A nanobody against bacterial holo-[acyl-carrier-protein] synthase

An arginine on a β-strand of the target was the most distinctive residue of the site, approached by all three binding loops of the starting nanobody. The target was bacterial holo-[acyl-carrier-protein] synthase, which attaches a phosphopantetheine arm to acyl carrier protein. All structures and binding outcomes described here were computed, and none was measured.

The target sequence was: MIVGVGLDLLDVARMERELRAGNGLADQLFTPREIEYCQSKRHPARHFAARFAAKEALFKALAIDAREGLRWREVEVVSGPSGDPSIRLHGKTNELAAQRGVDAIHLTLTHTRELAAANVVLQGRPADGSRLRDE

The starting nanobody was: QVQLVESGGGLVQPGGSLRLSCAASGFPLKQDFMNWYRQVPGQGLEWVTSIENDGDPEYADSVKGRFTVSRDNPKSTVSLQMNSLKPEDTGVYYCMAETQGRATELHWGQGTQVTVSS

The two are predicted to dock like this:
């Protein structure tokens, strides 16, 4: 069943301005692997924007309160075996997904010159306090 | 299909050591992200450690310096060396594989009990 859905849309030019202006902003938001991937592309800002949108969509799908601090680097966009993007969760954010009963994470990314978008669908089972002992 | 089987749990005194093992099958271990969690009595699941295929481990603050995660891809196993064990480390330890494909899939083992007590 679906246990969460998130969508985010981001202005590519805004992302580009913030990364250019911010001292260490890219390192705060993205993993070294994500930075290397995006910087290898013809238009890095589009790829950075898409990954930022993916992280935002994941946080929305988990209903994480932004005022409690978002763990941006714990949501990592990686390349799957076929080269398609997917999300890898780390640390506390992965713990929250497990507690929500998430067993699959679906990611779709797209971007244009002007906009980046990401959709996240969380698939799983409702948590019942004994999910690991009992089906 | 994907299967994870934990072993190596037991009863140990405070300050002691245990080595947990997780045997994986049904997926290419080299393309996954392996995790250890624990269920402490009366609390929810707690993330303990993660290790990538390239061997960069991550640890929760509560276990850093005491626990060491490692993987042996040819044997399809992940190990958790637990040293300087404390009563608060008591719980059921689960291995979890985060596999990448069309979707990210989370696969859990059945768990192994670790009890740290006098």
């Amino acid at each position: 069943m679906i246990v969460g859905v998130g969508l985010d849309l981001l202005d590519v030019a805004r992302m580009e301005r913030e990364l250019r202006a911010g001292n260490g902003l890219a390192d705060q938001l993205f993993t070294p692997r994500e930075i290397e991937y995006c910087q290898s592309k013809r238009h890095p800002a589009r790829h950075f924007a898409a990954r930022f949108a993916a992280k935002e969509a994941l946080f929305k799908a988990l209903a994480i309160d932004a005022r409690e601090g978002l763990r941006w680097r714990e949501v990592e966009v990686v390349s799957g075996p076929s080269g398609d993007p997917s999300i890898r969760l780390h640390g506390k954010t992965n713990e929250l997904a497990a507690q929500r009963g998430v067993d699959a994470i679906h990611l779709t990314l797209t971007h244009t010159r002007e906009l980046a978008a990401a959709n996240v669908v969380l698939q799983g089972r409702p948590a019942d306090g004994s999910r690991l002992r009992d089906e | 299909q994907v299967q994870l089987v934990e072993s190596g749990g037991g009863l140990v005194q405070p300050g002691g050591s245990l080595r947990l093992s997780c045997a994986a099958s049904g997926f290419p271990l080299k393309q996954d992200f392996m995790n250890w969690y624990r269920q402490v009595p009366g609390q929810g699941l707690e993330w303990v450690t993660s290790i990538e295929n390239d061997g960069d481990p991550e640890y929760a603050d509560s276990v850093k310096g005491r626990f060491t995660v490692s993987r042996d891809n040819p044997k399809s196993t992940v190990s958790l060396q637990m040293n300087s064990l404390k009563p608060e480390d008591t719980g059921v330890y689960y291995c979890m594989a985060e596999t990448q494909g069309r979707a990210t899939e989370l696969h859990w083992g059945q768990g192994t009990q670790v009890t740290v007590s006098s």

Residues are numbered sequentially along each chain, without an antibody numbering scheme. The arginine, Arg88, met the binder's Phe33 (CDR1), Glu52 (CDR2) and Glu98 (CDR3). The rest of CDR3 ran along the neighbouring target strands, while the framework lay against the helix bearing the target's Asn94, Glu95 and Ala98. Each step introduced one mutation into the running best, initially the starting design.

The first step changed glutamine 100 to asparagine in CDR3. The glutamine had rested against the target's Val78 and hydrogen-bonded to Ser86. The predicted verdict for binding was little change, and the starting design was retained. The shorter amide still reached Val78 and bonded to Arg88 instead, so one polar contact may have replaced another.

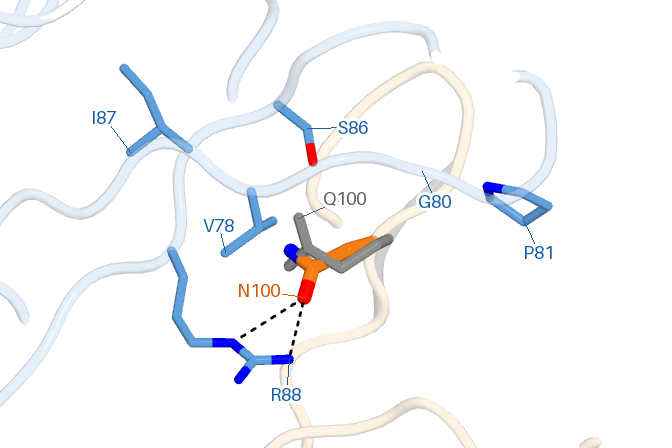
Glutamine 100 to asparagine near Val78, Ser86 and Arg88, with the old side chain in gray, the new one in orange and target residues in blue. In every panel, a dashed line is a polar contact in that particular model; the description keeps to bonds found in a majority of the models.

Next came glutamate 105 to isoleucine, also in CDR3, where the glutamate had only grazed the target's Asp103 and Ala104. This variant was predicted to engage the target more strongly and became the running best. Isoleucine settled against Ala104. Its hydrocarbon side chain plausibly suited the alanine's methyl group, and removing a negative charge near Asp103 may also have helped.

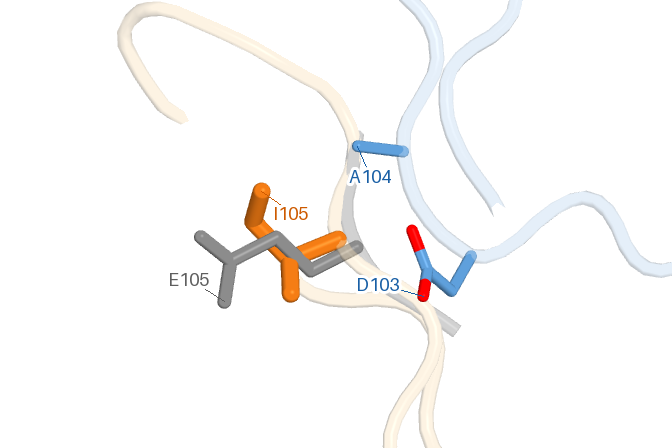
Glutamate 105 to isoleucine beside the target's Asp103 and Ala104.

Glutamine 100 to asparagine was then tried on this new background, in which the glutamine still met the target's Val78 and Ser86. The computed verdict was reduced binding, and the mutation was discarded. Asparagine kept Val78 and exchanged the Ser86 bond for bonds to Arg88 and the Ile87 backbone. These contacts did not explain the decline.

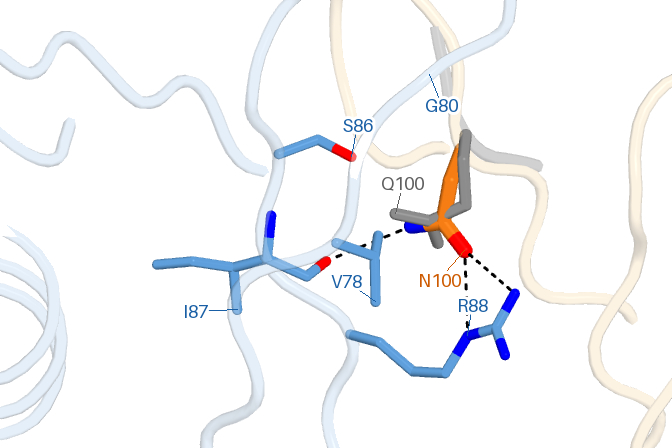
Glutamine 100 to asparagine with the target's Val78, Ser86, Ile87 and Arg88.

The following step changed alanine 103 to arginine, replacing a small CDR3 residue that lay against the target's His106. With arginine introduced, the prediction was impaired binding, so alanine stayed. The arginine kept the His106 contact and added a hydrogen bond to Gln123. The cost of confining a flexible, charged side chain may have outweighed that bond.

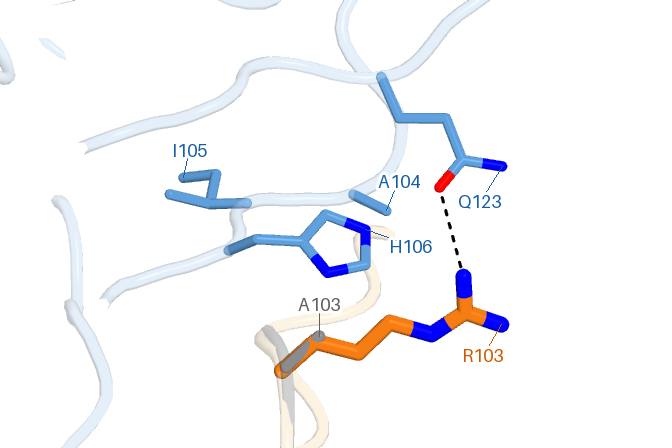
Alanine 103 to arginine near the target's His106 and Gln123.

The same contact with the target's His106 was varied by changing alanine 103 to serine. The serine variant was expected to bind about as strongly as the running best and was not adopted. Its hydroxyl bonded to the histidine while the packing persisted, but a surface hydrogen bond may gain little over one made with water.

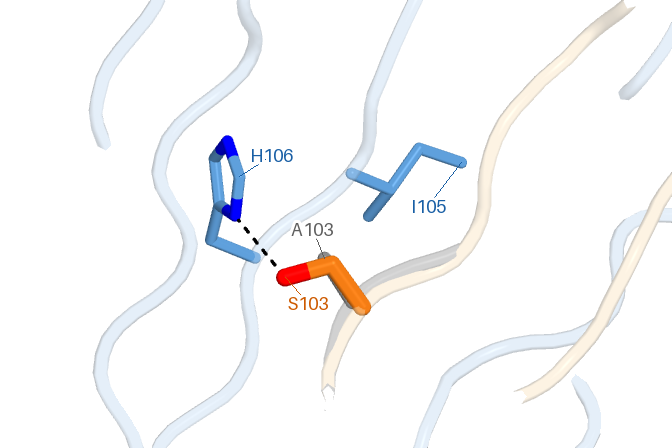
Alanine 103 to serine beside the target's Ile105 and His106.

The next mutation was threonine 104 to serine in CDR3. Threonine had hydrogen-bonded to the target's Ile87 backbone, paired its own backbone with that of the target's Ile105, and pressed against that isoleucine. The modelled verdict was greatly reduced binding, and threonine was kept. Serine preserved the hydrogen bonds but lost the packing. The missing methyl group had probably filled space against the isoleucine, and its branching may have favoured an extended backbone.

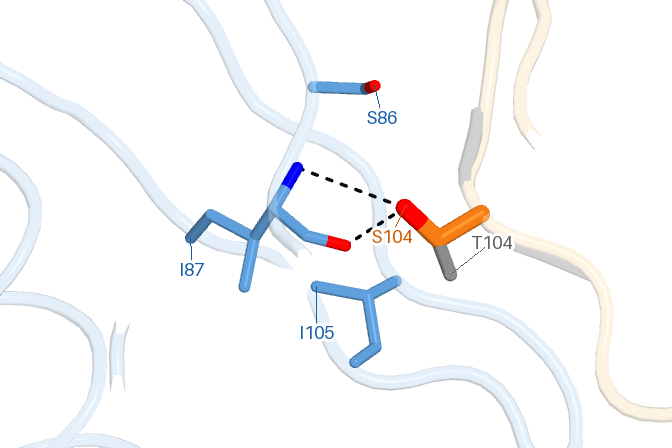
Threonine 104 to serine among the target's Ser86, Ile87 and Ile105.

Further along CDR3, leucine 106 was changed to phenylalanine. Leucine had touched the target's Asp103 and formed a backbone-to-backbone hydrogen bond with it. On introducing phenylalanine, the prediction was a large improvement, and this became the running best. The residue retained its Asp103 contacts and reached the target's Ala97, Val102 and Ile105, suggesting that the ring filled a nonpolar hollow between helix and strand. Elsewhere, the binder's Tyr37 gained a bond to the Glu95 backbone, Leu45 met Arg131 and Gln100 met Arg88, while Trp108 left Leu132.

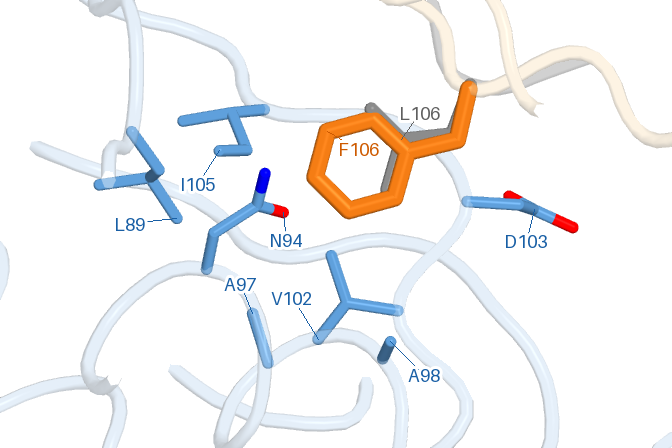
Leucine 106 to phenylalanine with the target's Ala97, Val102, Asp103 and Ile105.

Near the start of CDR3, glutamate 98 was changed to isoleucine. The glutamate had leaned on the target's Arg88 and hydrogen-bonded to Asn94 and the Leu89 backbone. This variant was predicted to bind far less strongly than the running best and was dropped. Isoleucine, which has no polar side-chain atoms, merely brushed Asn94, probably leaving the target's polar groups unsatisfied. The binder's Gln100 gained a bond to the Ile87 backbone, but Tyr37, Thr104 and Phe106 each lost a contact.

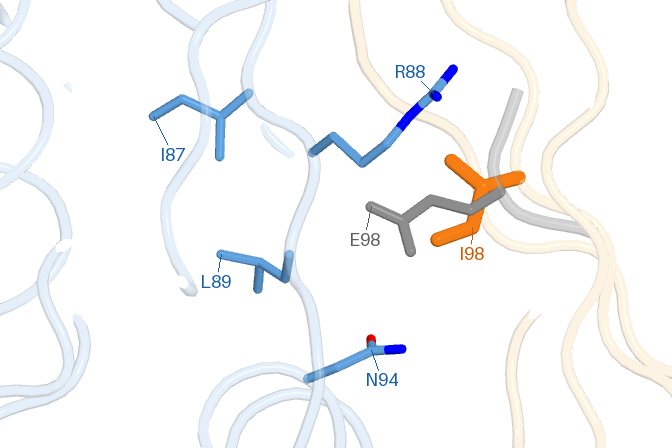
Glutamate 98 to isoleucine near the target's Arg88, Leu89 and Asn94.

Glutamine 100 to asparagine returned, with the glutamine now touching the target's Arg88 as well as Val78 and Ser86. The predicted verdict was essentially unchanged binding, and glutamine remained. Asparagine touched Val78 and bonded to Ser86, Arg88 and the Ile87 backbone, while the binder's Trp108 lost contact with Arg131. A richer hydrogen-bond network thus brought no evident benefit.

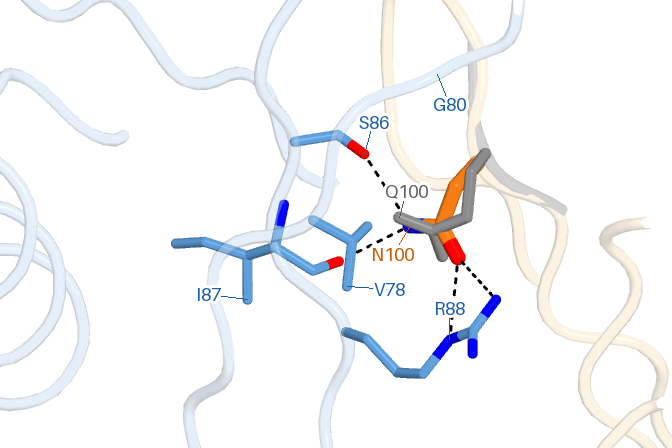
Glutamine 100 to asparagine among the target's Val78, Ser86, Ile87 and Arg88.

Another step changed alanine 103 to tyrosine, again at the contact with the target's His106. With tyrosine present, the computed outcome was little change in binding, and it was not carried forward. Tyrosine lay against the target's Ala104 and His106, but the binder's Leu45, Thr104 and Ile105 each gave up a contact, perhaps offsetting the gain. Bulk alone therefore seemed unlikely to explain the earlier arginine result.

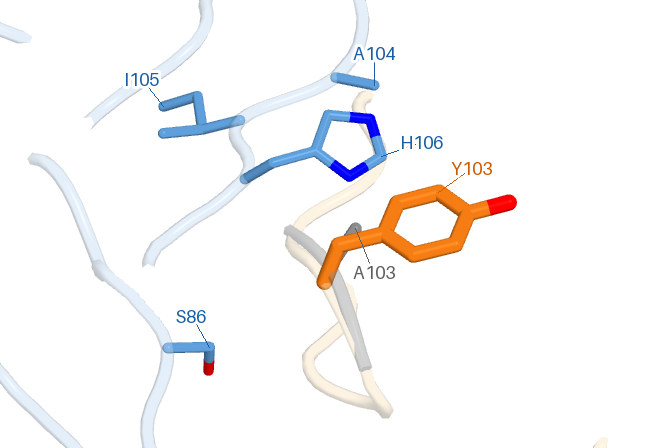
Alanine 103 to tyrosine beside the target's Ala104 and His106.

In CDR1, asparagine 35 was changed to serine, shortening a residue that hydrogen-bonded to the target's Asn94. The variant was expected to engage the target less strongly than the running best and was set aside. Serine scarcely reached Asn94. The binder's Tyr37 also lost its bonds to the backbone of Asn94 and Glu95, and Phe106 left Ala97, suggesting that the asparagine helped seat the binder on the helix.

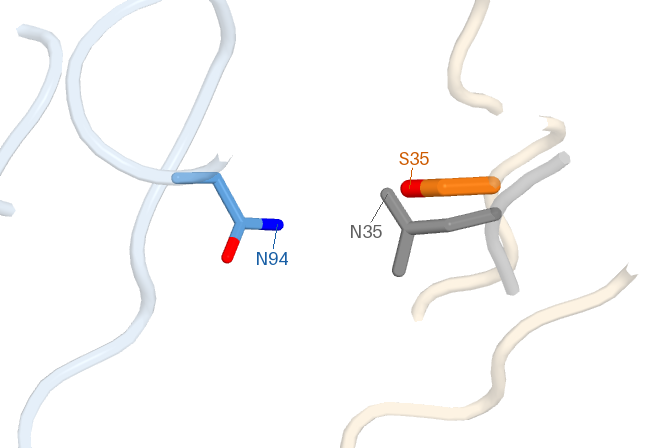
Asparagine 35 to serine opposite the target's Asn94.

The next step changed glutamine 100 to lysine, at the position contacting the target's Val78, Ser86 and Arg88. The modelled verdict was sharply reduced binding, so glutamine was retained. Lysine abandoned those contacts for Gly80 and the Ser79 backbone, and placed its positive charge near Arg88. Repulsion was a likely cause, since the neutral asparagine had never fared so badly. Among other shifts, the binder's Thr104 lost its packing against the target's Ile87 and Ile105.

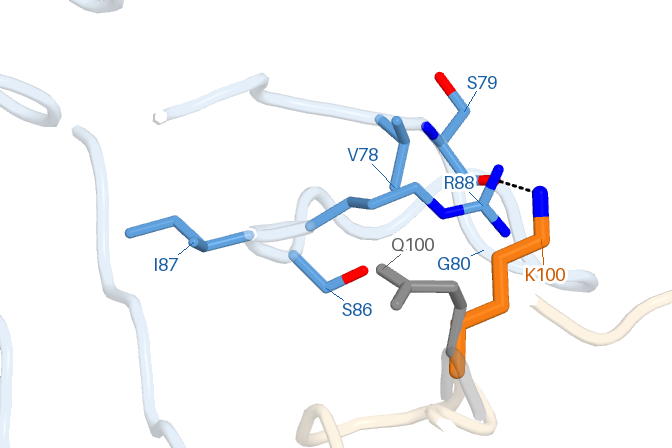
Glutamine 100 to lysine near the target's Val78, Ser79, Gly80 and Arg88.

In CDR2, glutamate 58 was changed to aspartate. The glutamate had rested on the target's His90 and hydrogen-bonded to it. With aspartate introduced, the prediction was no appreciable change, and the running best stood. The shorter acid made no lasting target contact, and framework contacts with the target's Arg131 and Leu132 shifted. The His90 bond apparently contributed little.

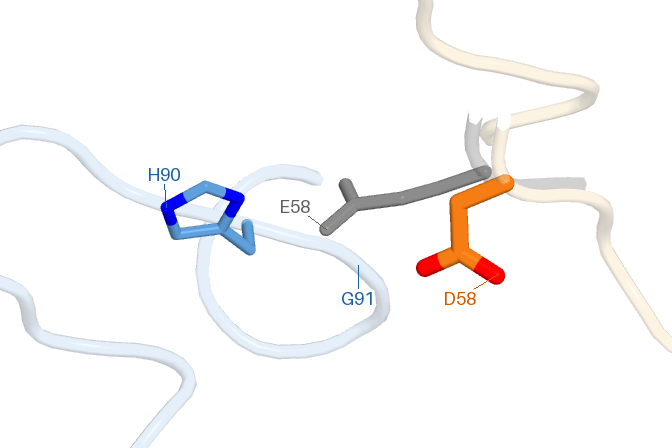
Glutamate 58 to aspartate beside the target's His90 and Gly91.

Glutamate 98 to glutamine followed, revisiting the residue that touched the target's Arg88 and bonded to Leu89 and Asn94. This variant was predicted to bind more strongly and became the running best. Glutamine kept both hydrogen bonds and lay against Leu89 instead of Arg88, although the binder's Leu45 and Trp108 lost contact with Arg131. A neutral amide probably costs less to bury than a carboxylate, and unlike isoleucine it can both donate and accept hydrogen bonds.

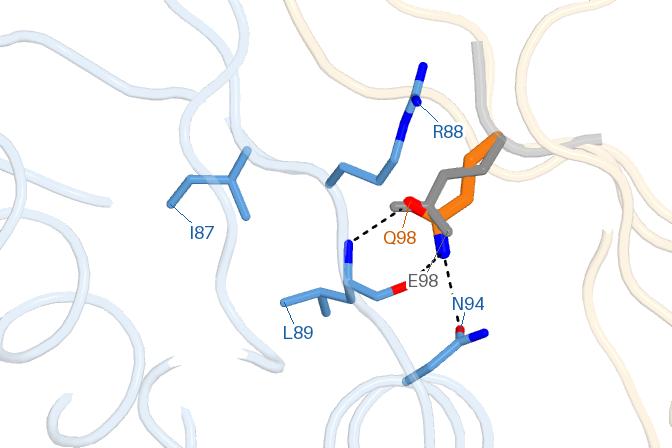
Glutamate 98 to glutamine with the target's Arg88, Leu89 and Asn94.

The binder's isoleucine 105, which rested on the target's Ala104, was then changed to arginine. The computed verdict was roughly unchanged binding, and isoleucine stayed. Arginine made the same contact, presumably through its hydrocarbon stem. The earlier gain here therefore seemed to reflect packing or removal of the acid, without requiring isoleucine specifically.

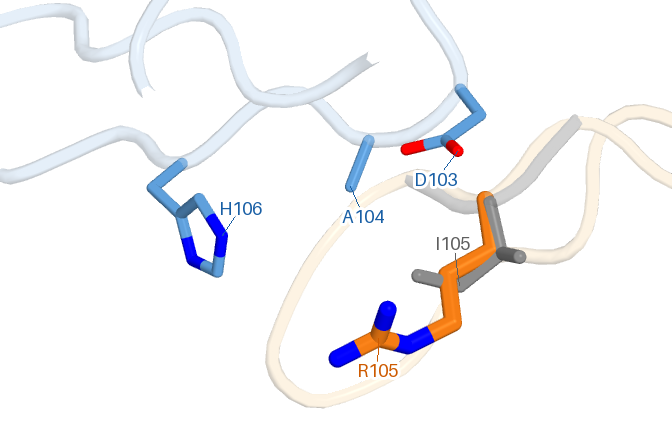
Isoleucine 105 to arginine near the target's Asp103, Ala104 and His106.

In CDR1, glutamine 31 was changed to arginine, at a position with no persistent target contact. With arginine in place, the prediction was much the same binding, and the mutation was not kept. The new residue touched the target's Pro81 and bonded through its backbone to Arg88, contacts that were perhaps too peripheral to matter.

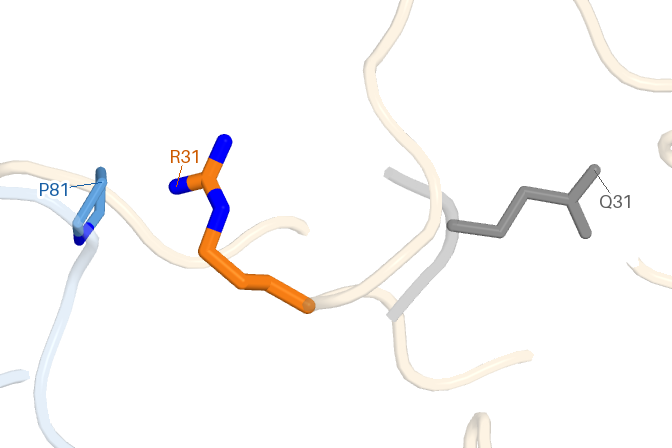
Glutamine 31 to arginine near the target's Pro81, with the old binder superimposed on the new pose.

The next mutation was glutamine 98 to arginine, replacing the amide bonded to the target's Asn94 and Leu89 backbone. This variant was predicted to bind far less strongly than the running best and was rejected. Its placement on the target was too uncertain for contacts to be assigned. A long cation may have been difficult to accommodate so close to Arg88.

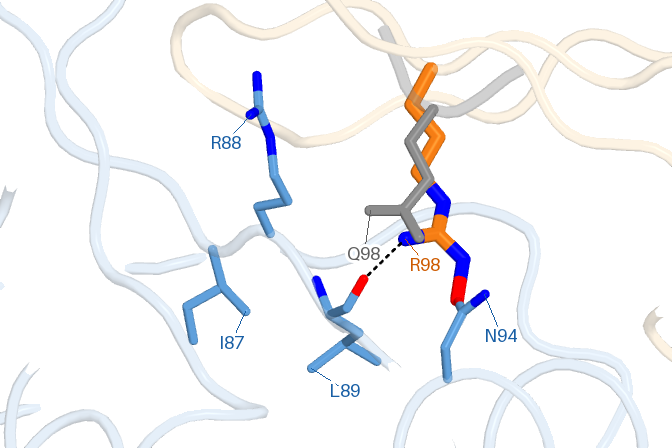
Glutamine 98 to arginine with the target's Ile87, Arg88, Leu89 and Asn94.

In CDR2, glutamate 52 was changed to aspartate. The glutamate had formed salt bridges with the target's Arg33 and Arg88 while lying near the like-charged Glu76. The predicted verdict was about equal binding, and glutamate was retained. Aspartate bridged only to Arg33, and the binder's Gln100 lost contact with Arg88. Relief from the repulsion by Glu76 may have compensated.

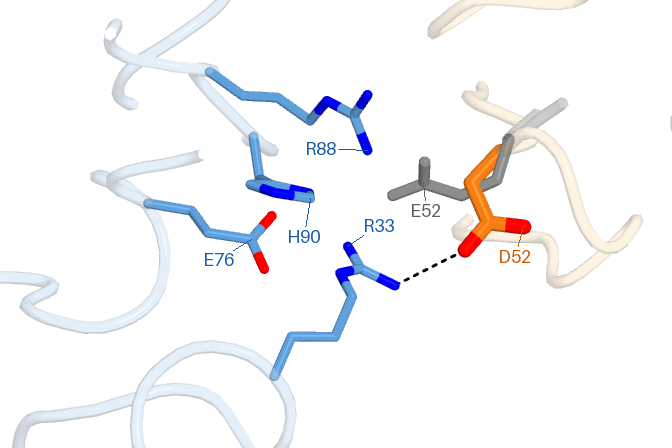
Glutamate 52 to aspartate among the target's Arg33, Glu76, Arg88 and His90.

The best design overall combined glutamate 105 to isoleucine, leucine 106 to phenylalanine and glutamate 98 to glutamine. It had a confidently modelled interface and was predicted to bind far better than the start.

Its sequence was: QVQLVESGGGLVQPGGSLRLSCAASGFPLKQDFMNWYRQVPGQGLEWVTSIENDGDPEYADSVKGRFTVSRDNPKSTVSLQMNSLKPEDTGVYYCMAQTQGRATIFHWGQGTQVTVSS

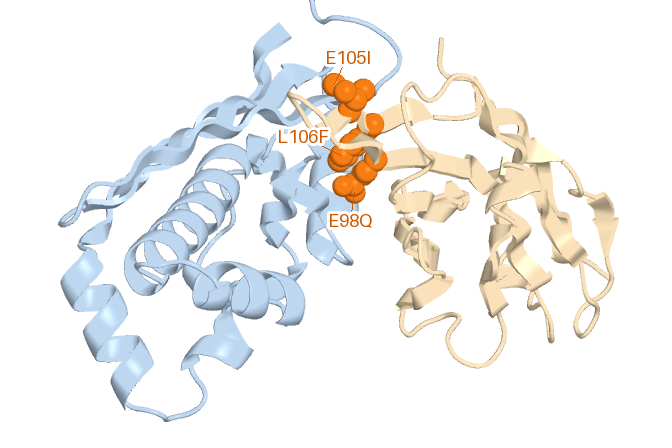
The final complex, with the target in pale blue, the binder in pale orange and the side chains that differ from the start as orange spheres.

The predictions favoured a binder anchored through CDR3, with its backbone paired to the target's Asp103 and Ile105. They favoured phenylalanine at binder position 106, against the target's Ala97 and Ile105, and threonine at 104, offering both a hydroxyl and a methyl group. Position 98 was best served by a neutral amide bonding to the target's Leu89 backbone and Asn94, supported by asparagine at 35. Glutamine suited position 100, and either isoleucine or arginine suited 105. Binder positions 31, 52 and 58 tolerated the changes tried, as did 103 apart from arginine. The features to avoid were positive charge at 98 or 100 near the target's Arg88, a nonpolar residue at 98, glutamate at 105, and shortening of 35 or 104 to serine. Added hydrogen bonds alone did not raise predicted binding, whereas closer nonpolar packing and the replacement of poorly placed acids appeared to do so.